The target is a bacterial ArsR family transcriptional regulator.

Target sequence: MELSMTHNLTDPMIEEVSGLFSALGDISRLKVLRTLLNASEPLSQGAVAKKAGLNQANASKHLSCLVRSGLVKRDPDGNTVYYSLVQPLVSNLCDLVCGHVSSRAKSTYQALR

Starting antibody Fv, numbered sequentially along each chain: VH: QVQLQESGPGLVKPSETLSLTCTVSGFSVSDYSLHWVRQAPGKGLEWLGVILDAEIIYYNTPFTSRLTISVDTSKNQFSLKLSSVTAADTAVYYCARQKILALPHWGQGTLVTVSS VL: EIVLTQSPDFQSVTPKEKVTITCRASQSVKYNLHWYQQKPDQSPKLLIKHANKLESGIPSRFSGSGSGTDFTLTINSLEAEDAATYYCQQYYNVLSTFGQGTKLEIK

Structure prediction before any mutation:
């Protein structure tokens, strides 16, 4: 990535960034990401589904989306596939965005007080 | 059986491009994440980069301007190119296959010497 | 970058003794820490995965422990064939790193 204060938002870069944010814009996929954030080891699709409260088909679909988006790593072992986060990207995104949302909610509450 | 074999020229001149190929058998390069690791003579292991499922590539930071990792699924091959080499790039180069975040399968390694 | 610092760099050991090697990470890698053995002129060999899980085919005298930032590789009752260099590796960060290595020699 770049250390420059300029960002080259070419049309191809905009398309890539759009795809990444689209992957994050789904409640069920965020539950999958949260499940993987809280895990101490890679999880099978079945374990992700159970812990995220999703059925197998939905978990599979969302994991595939997250893999294509570069947010989740896919790691086959025989007949089972395991999943883990691409780090530190996902943690940094969560910290930044969740921090912003929390700060905004706190400011709104304090302003109404 | 899972096998990986590195190949390429053993001698490369300074400022030129080092080019290596890892030929694999027992699995498809498109199904697994594959890593390049090198080891300078008498030194430790240095991680160079990974390609995730033949799609997304990550390079170790010092190499981002010089290193290219690629895959050729039709030949079941995984490749490395390192441009503008110096004597500091003299090393044994290994390819390795990831399994549940660990690296249980390694090639035999190939020595590349950078010398005039 | 996550830096892994191994200790000691070198140890001369007697067969049958218990040997302990440590690996300290500059930030938490949770359990994503793996141990490798490398003998002269050979490729690295995975010993321990995920901090404490013995790889198939590795003798039970090898064990691993720790999580977060502090990890230990233990060899109970050292054998002469265990003379080698040992590396820890983290892959919590997609930019993986190795420790500098610990060389064990037999007295």
């Amino acid at each position: 990535m770049e250390l420059s204060m300029t960002h080259n938002l070419t049309d191809p870069m905009i398309e890539e960034v759009s795809g990444l944010f689209s992957a994050l814009g789904d409640i069920s996929r965020l539950k999958v990401l949260r499940t993987l954030l809280n895990a101490s080891e890679p999880l099978s699709q079945g374990a992700v589904a159970k812990k995220a409260g999703l059925n197998q088909a939905n978990a599979s679909k969302h994991l595939s989306c997250l893999v294509r988006s570069g947010l989740v790593k896919r790691d086959p072992d025989g007949n089972t596939v395991y999943y883990s986060l691409v780090q530190p990207l996902v943690s940094n995104l969560c910290d930044l965005v969740c921090g912003h949302v929390s700060s905004r909610a706190k400011s709104t509450y304090q302003a109404l007080r | 059986q899972v096998q990986l074999q590195e190949s390429g020229p053993g001698l490369v001149k300074p400022s030129e491009t080092l080019s290596l190929t890892c030929t694999v058998s027992g699995f498809s390069v498109s199904d697994y994440s594959l890593h390049w690791v090198r080891q300078a003579p008498g030194k430790g292991l240095e991680w160079l980069g990974v390609i995730l499922d033949a799609e997304i590539i990550y390079y170790n930071t010092p190499f981002t301007s010089r290193l290219t990792i690629s895959v050729d699924t039709s030949k079941n091959q995984f490749s490395l190119k390192l441009s503008s080499v110096t004597a500091a790039d003299t090393a044994v180069y290994y390819c390795a296959r990831q399994k549940i975040l660990a690296l249980p399968h390694w090639g035999q390694g190939t020595l590349v010497t950078v010398s005039s | 970058e996550i830096v892994l610092t191994q200790s000691p760099d070198f140890q001369s050991v007697t067969p049958k003794e218990k040997v302990t090697i440590t690996c300290r990470a500059s930030q938490s890698v949770k359990y994503n820490l793996h141990w490798y053995q490398q003998k002269p002129d050979q490729s690295p060999k995975l010993l321990i995965k995920h901090a404490n899980k013995l790889e198939s085919g590795i003798p039970s005298r090898f064990s691993g422990s720790g999580s977060g930032t502090d990890f230990t590789l233990t060899i109970n009752s050292l054998e002469a064939e265990d003379a080698a260099t040992y590396y820890c590796q983290q892959y919590y960060n997609v930019l993986s790193t190795f420790g500098q290595g610990t060389k064990l020699e037999i007295k």

All structures and changes in binding described here are computer predictions, with nothing measured in the lab.

## Step 1: VL Y92N

VL Tyr92, in CDR-L3, rests against target Gln87. With asparagine in its place, the variant underperforms the starting design in silico, so the start remains the baseline. No reliable binding arrangement emerges, but a small polar side chain probably cannot replace the ring's packing surface.

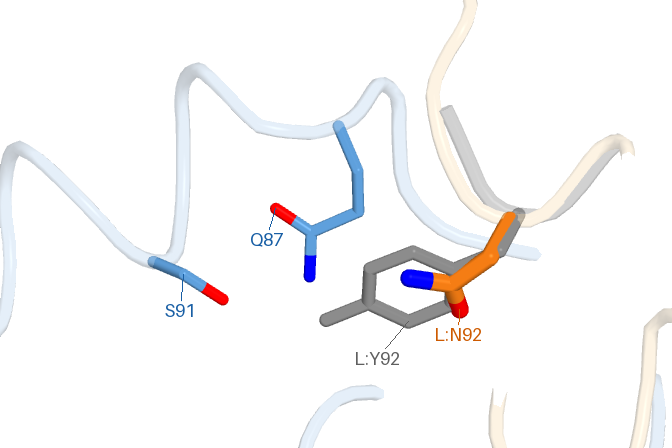
VL Y92N near target Gln87 and Ser91, with the old side chain gray, the new one orange and target residues blue. In every panel, a dashed line is a polar contact in that particular model; the discussion ignores those that don't recur across predictions.

## Step 2: VH I100V, VL N93D

VH Ile100, in CDR-H3, sits against target Pro42, Asp77 and Tyr82, and its backbone hydrogen-bonds to Asp75. VL Asn93 grazes target Gln87 and Pro88. The pair outperforms the baseline in silico and is kept. Both new residues make the same contacts as the old ones, leaving the gain unexplained.

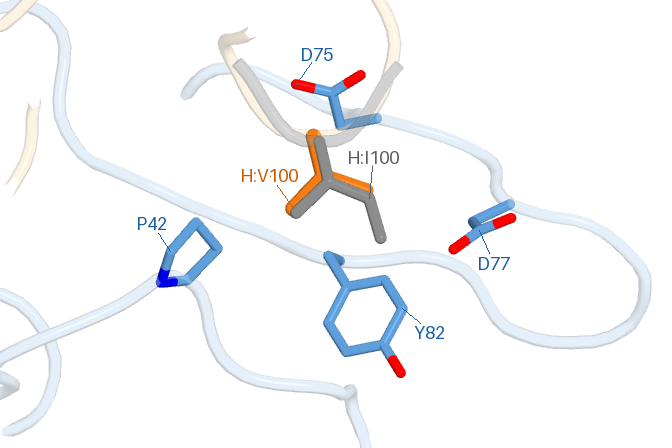
VH I100V with target Pro42, Asp75, Asp77 and Tyr82.

## Step 3: VH D53A, VL Y92R

In this baseline, VH Asp53 of CDR-H2 forms a salt bridge with target Arg74, while VL Tyr92 contacts target Gln87 and hydrogen-bonds to Ser91. Replacing both gives a variant that underperforms badly in silico and is dropped. It cannot be placed on the target with confidence. Losing a charge pair and an aromatic contact together is a plausible cause.

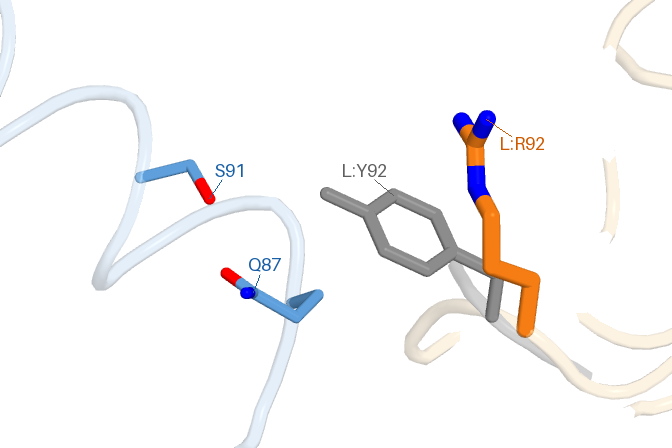
VL Y92R beside target Gln87 and Ser91.

## Step 4: VL N32Y

VL Asn32, in CDR-L1, has no consistent contact with the target. Tyrosine performs about level with it in silico, and the baseline stands. The ring skims target Ala39 through Pro42, but contacts disappear elsewhere: VH Asp31 with target Arg74, VH Val100 with target Asp77, and VL Val94 with target Val86. These losses may cancel any benefit.

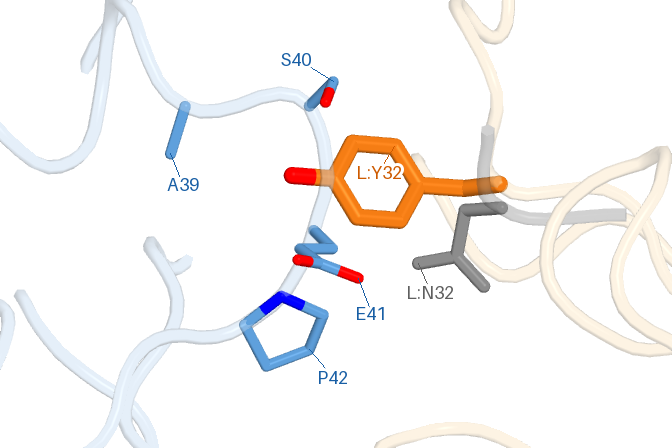
VL N32Y alongside target Ala39 through Pro42.

## Step 5: VH I56Y

VH Ile56, in CDR-H2, only brushes target Val67 through Gly70, where a helix ends. In silico, the tyrosine variant outperforms the baseline and replaces it. The ring lies against target Arg68, Ser69 and Gly70, with hydrogen bonds to the backbone of Arg68 and Gly70. Helix ends often expose unpaired backbone groups, and tyrosine likely helps by reaching them with its hydroxyl.

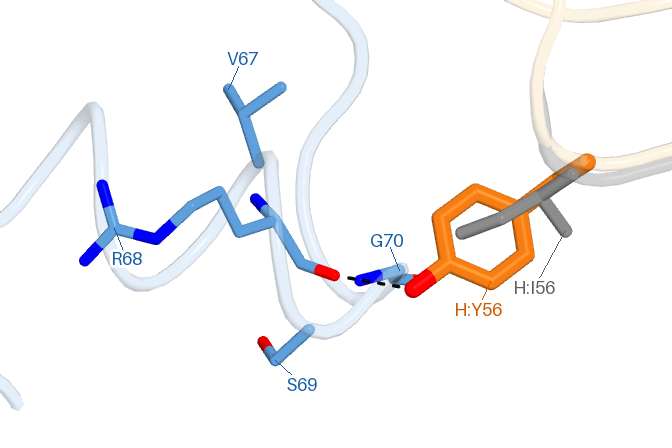
VH I56Y next to target Val67 through Gly70.

## Step 6: VH D53W, VH Y56H, VL D93W

VH Asp53 now makes only glancing contact with target Val67 and Arg74, as does VL Asp93 with target Gln87 and Pro88. Both become tryptophan, while histidine replaces VH Tyr56 at the target's helix end. This set underperforms by a wide margin in silico and is discarded. The modelled complex is too uncertain to interpret, though the tryptophans may crowd the interface and histidine may lack tyrosine's reach.

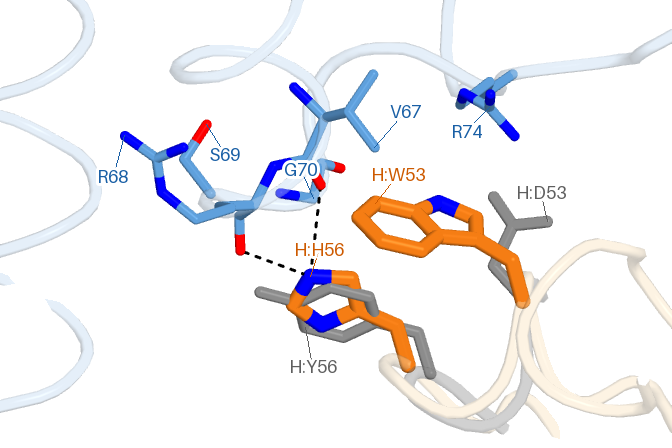
VH Y56H and D53W with target Val67 through Gly70 and Arg74.

## Step 7: VL Y31R, VL N32Y

VL Tyr31 leans on target Ser40, and neighboring VL Asn32 still lacks a steady partner. Together, the mutations outperform the baseline in silico and carry forward.

VL Arg31 keeps the contact with target Ser40, adds a hydrogen bond between their backbones and forms a salt bridge with target Glu41. VL Tyr32 settles against target Ser40 through Pro42. VL Lys30 also picks up target Ala39 and Ser40, although VH Leu101 loses target Ser84. Since N32Y alone was neutral on an earlier baseline, the gain probably comes from Y31R or from the combination.

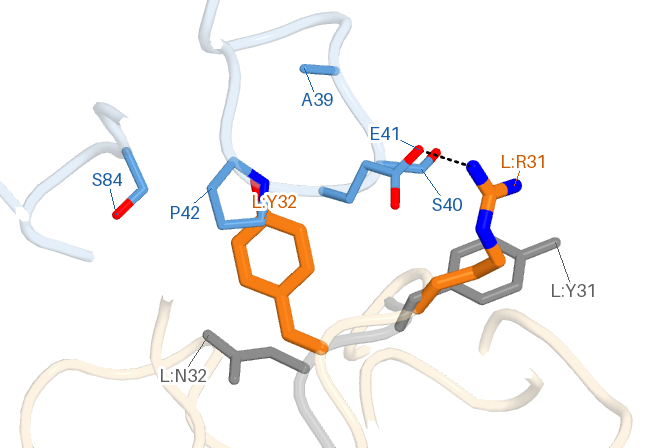
VL Y31R and N32Y with target Ala39 through Pro42 and Ser84.

## Step 8: VH V100D, VL K30R

VH Val100 nestles among target Pro42, Asp77 and Tyr82, its backbone bonded to Asp75. VL Lys30 hydrogen-bonds to the target backbone at Leu37 and Ala39 and touches Ser40. The double mutant underperforms severely in silico and is set aside. No dependable pose is available. A likely cause is putting a negative charge into a hydrophobic contact near two target aspartates, but K30R may contribute.

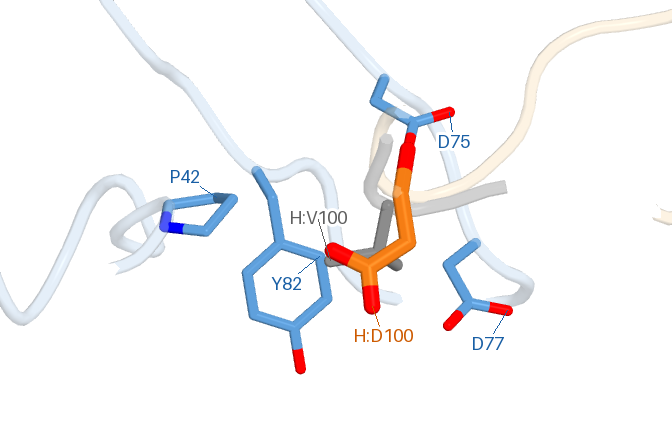
VH V100D among target Pro42, Asp75, Asp77 and Tyr82.

## Step 9: VH K99T, VL Y91T, VL D93Y

VH Lys99 forms a salt bridge with target Asp77. VL Tyr91 just reaches target Lys73, and VL Asp93 grazes target Gln87 and Pro88. The triple mutant outperforms in silico, becoming the baseline.

VH Thr99 still touches target Asp77 without the charge pair, and VL Thr91 remains marginal. VL Tyr93 now lies against target Gln87 and Pro88. Aromatic rings pack well with proline, making this a plausible source of the gain, though the mutation is not tested alone.

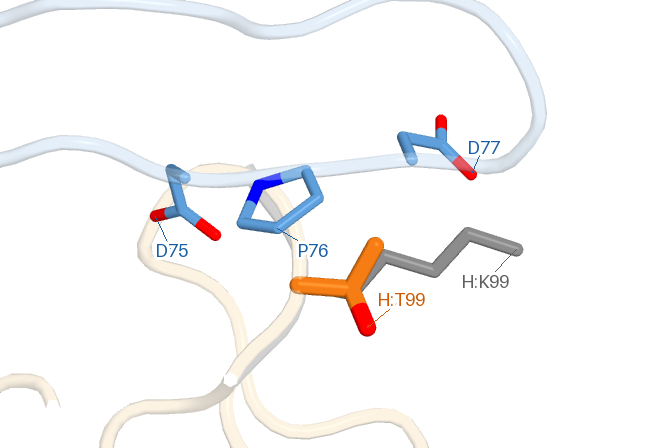
VH K99T near target Asp75, Pro76 and Asp77.

## Step 10: VH E55G

VH Glu55, in CDR-H2, makes faint contact with target Arg68. Glycine outperforms it in silico and is retained. The new residue has no steady target contact, but the salt bridge from VH Asp53 to target Arg74 returns. The benefit therefore seems indirect, perhaps because glycine's flexibility lets the loop sit better.

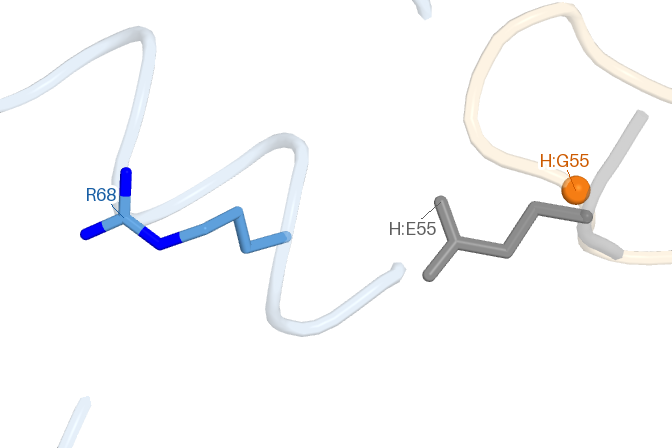
VH E55G beside target Arg68.

## Step 11: VH T99Q, VL Y32L

VH Thr99 contacts target Asp77, and VL Tyr32 covers target Ser40 through Pro42. With both mutated, the design underperforms in silico, so neither change is kept. VH Gln99 adds a hydrogen bond to target Asp77, but VL Leu32 holds only target Pro42. The reduced packing may matter, or glutamine may carry a cost of its own.

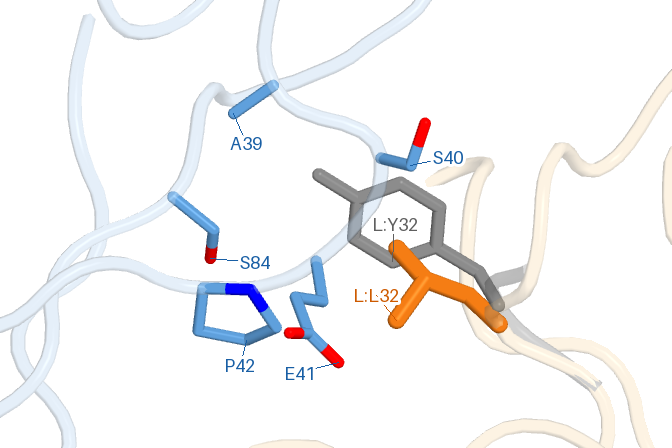
VL Y32L with target Ala39 through Pro42 and Ser84.

## Step 12: VH Y32F, VH A54Y

VH Tyr32, in CDR-H1, rests on target Pro76, while VH Ala54 lightly touches target Val67. The result in silico is roughly a tie, leaving the baseline unchanged. VH Phe32 preserves the proline contact, and VH Tyr54 lies against target Val67 and Arg68. However, VH Asp53 loses its salt bridge with target Arg74, possibly offsetting the added packing.

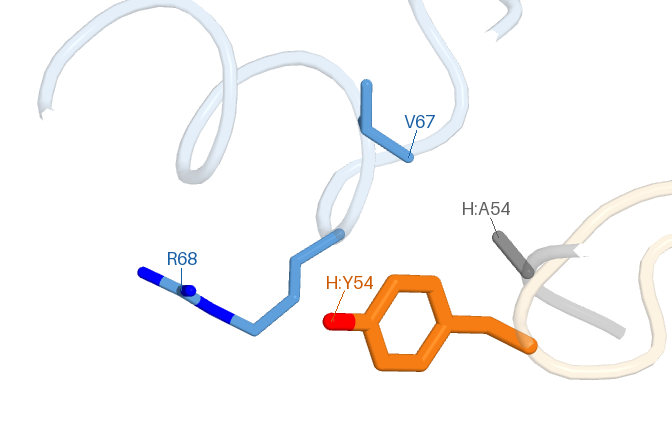
VH A54Y near target Val67 and Arg68.

## Step 13: VH Y32V, VL K30Y, VL Y92Q

These mutations replace the rings of VH Tyr32 on target Pro76 and VL Tyr92 on target Gln87, along with VL Lys30, which bonds to the target backbone at Leu37 and Ala39. In silico the variant underperforms, and the baseline holds.

VH Val32 loses steady contact, VL Gln92 scarcely reaches target Gln87, and VL Tyr30 touches target Ser40 without lysine's hydrogen bonds. A new bond from VL Tyr32 to the backbone of target Glu41 apparently cannot make up for the combined losses.

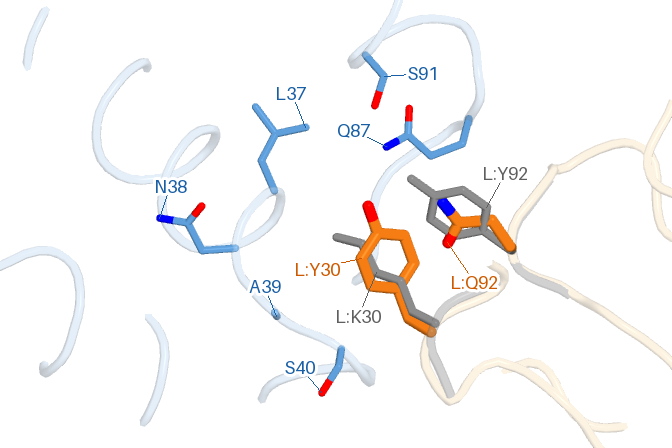
VL K30Y and Y92Q with target Leu37 through Ser40, Gln87 and Ser91.

## Step 14: VH D53S, VL Y32L

VH Asp53 pairs with target Arg74, and VL Tyr32 spans target Ser40 through Pro42. The variant about matches the baseline in silico and is not adopted. VH Ser53 hydrogen-bonds to the backbone of target Arg74, perhaps compensating for the salt bridge. VL Leu32 only skims the target loop, and VL Arg31 loses its backbone bond to target Ser40. Y32L is tolerated here, so it may not explain step 11 by itself.

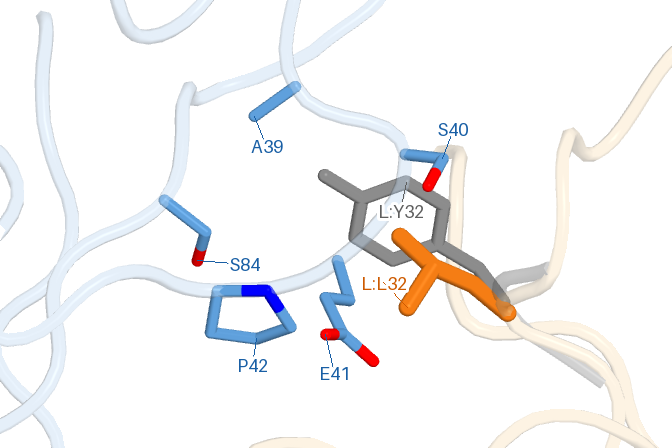
VL Y32L shown with target Ala39 through Pro42 and Ser84.

## Step 15: VH Y32F, VL R31F, VL Y32F

Phenylalanine replaces VH Tyr32 on target Pro76, VL Arg31 on target Ser40 and Glu41, and VL Tyr32 on target Ser40 through Pro42. Performance in silico is essentially unchanged, and the baseline stays. Both former tyrosine positions keep their packing, suggesting that their hydroxyls are dispensable. VL Phe31 touches target Ser40 without arginine's salt bridge or backbone bond, so neither seems essential in this setting.

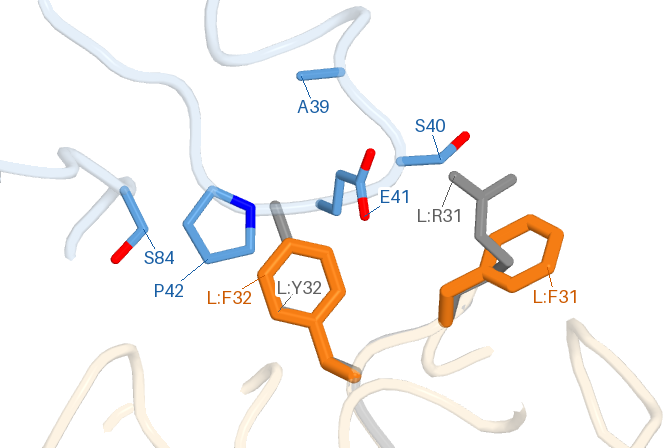
VL R31F and Y32F with target Ala39 through Pro42 and Ser84.

## The final design and what the target wants

The best design is the baseline from step 10, which far outperforms the start in silico. It carries VH E55G, I56Y, K99T and I100V, plus VL Y31R, N32Y, Y91T and N93Y (by way of aspartate).

Final sequences: VH: QVQLQESGPGLVKPSETLSLTCTVSGFSVSDYSLHWVRQAPGKGLEWLGVILDAGYIYYNTPFTSRLTISVDTSKNQFSLKLSSVTAADTAVYYCARQTVLALPHWGQGTLVTVSS VL: EIVLTQSPDFQSVTPKEKVTITCRASQSVKRYLHWYQQKPDQSPKLLIKHANKLESGIPSRFSGSGSGTDFTLTINSLEAEDAATYYCQQTYYVLSTFGQGTKLEIK

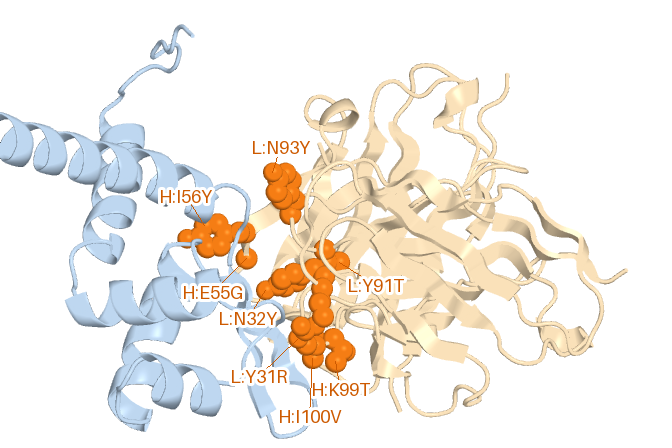
The final complex, with the target pale blue, the binder pale orange and side chains that differ from the start as orange spheres.

In VH, the predictions most clearly favor tyrosine at 56, bonding to the target backbone at Arg68 and Gly70, and glycine at 55. Each is supported by a single mutation. The modelled interface also rests on hydrophobic VH Val100 and Leu101 against target Pro42, with their backbones and VH Gln98 bonding to target Asp75. An aromatic ring at VH 32 suits target Pro76, and either aspartate or serine at VH 53 can engage target Arg74.

In VL, the predictions favor tyrosines at 92 and 93 over target Gln87 and Pro88, beside the backbone bond from VL Val94 to target Gln87. Lysine at VL 30 supplies hydrogen bonds to the target backbone. An aromatic at VL 32 gives the fullest coverage of target Ser40 through Pro42, while VL 31 accepts arginine or phenylalanine.

The clearest mutation to avoid is VL Y92N, which lowers predicted binding on its own. Negative charge at VH 100, tryptophans at VH 53 and VL 93, and loss of VL Lys30 or the VH 32 ring also look risky, though that evidence comes only from combined mutations.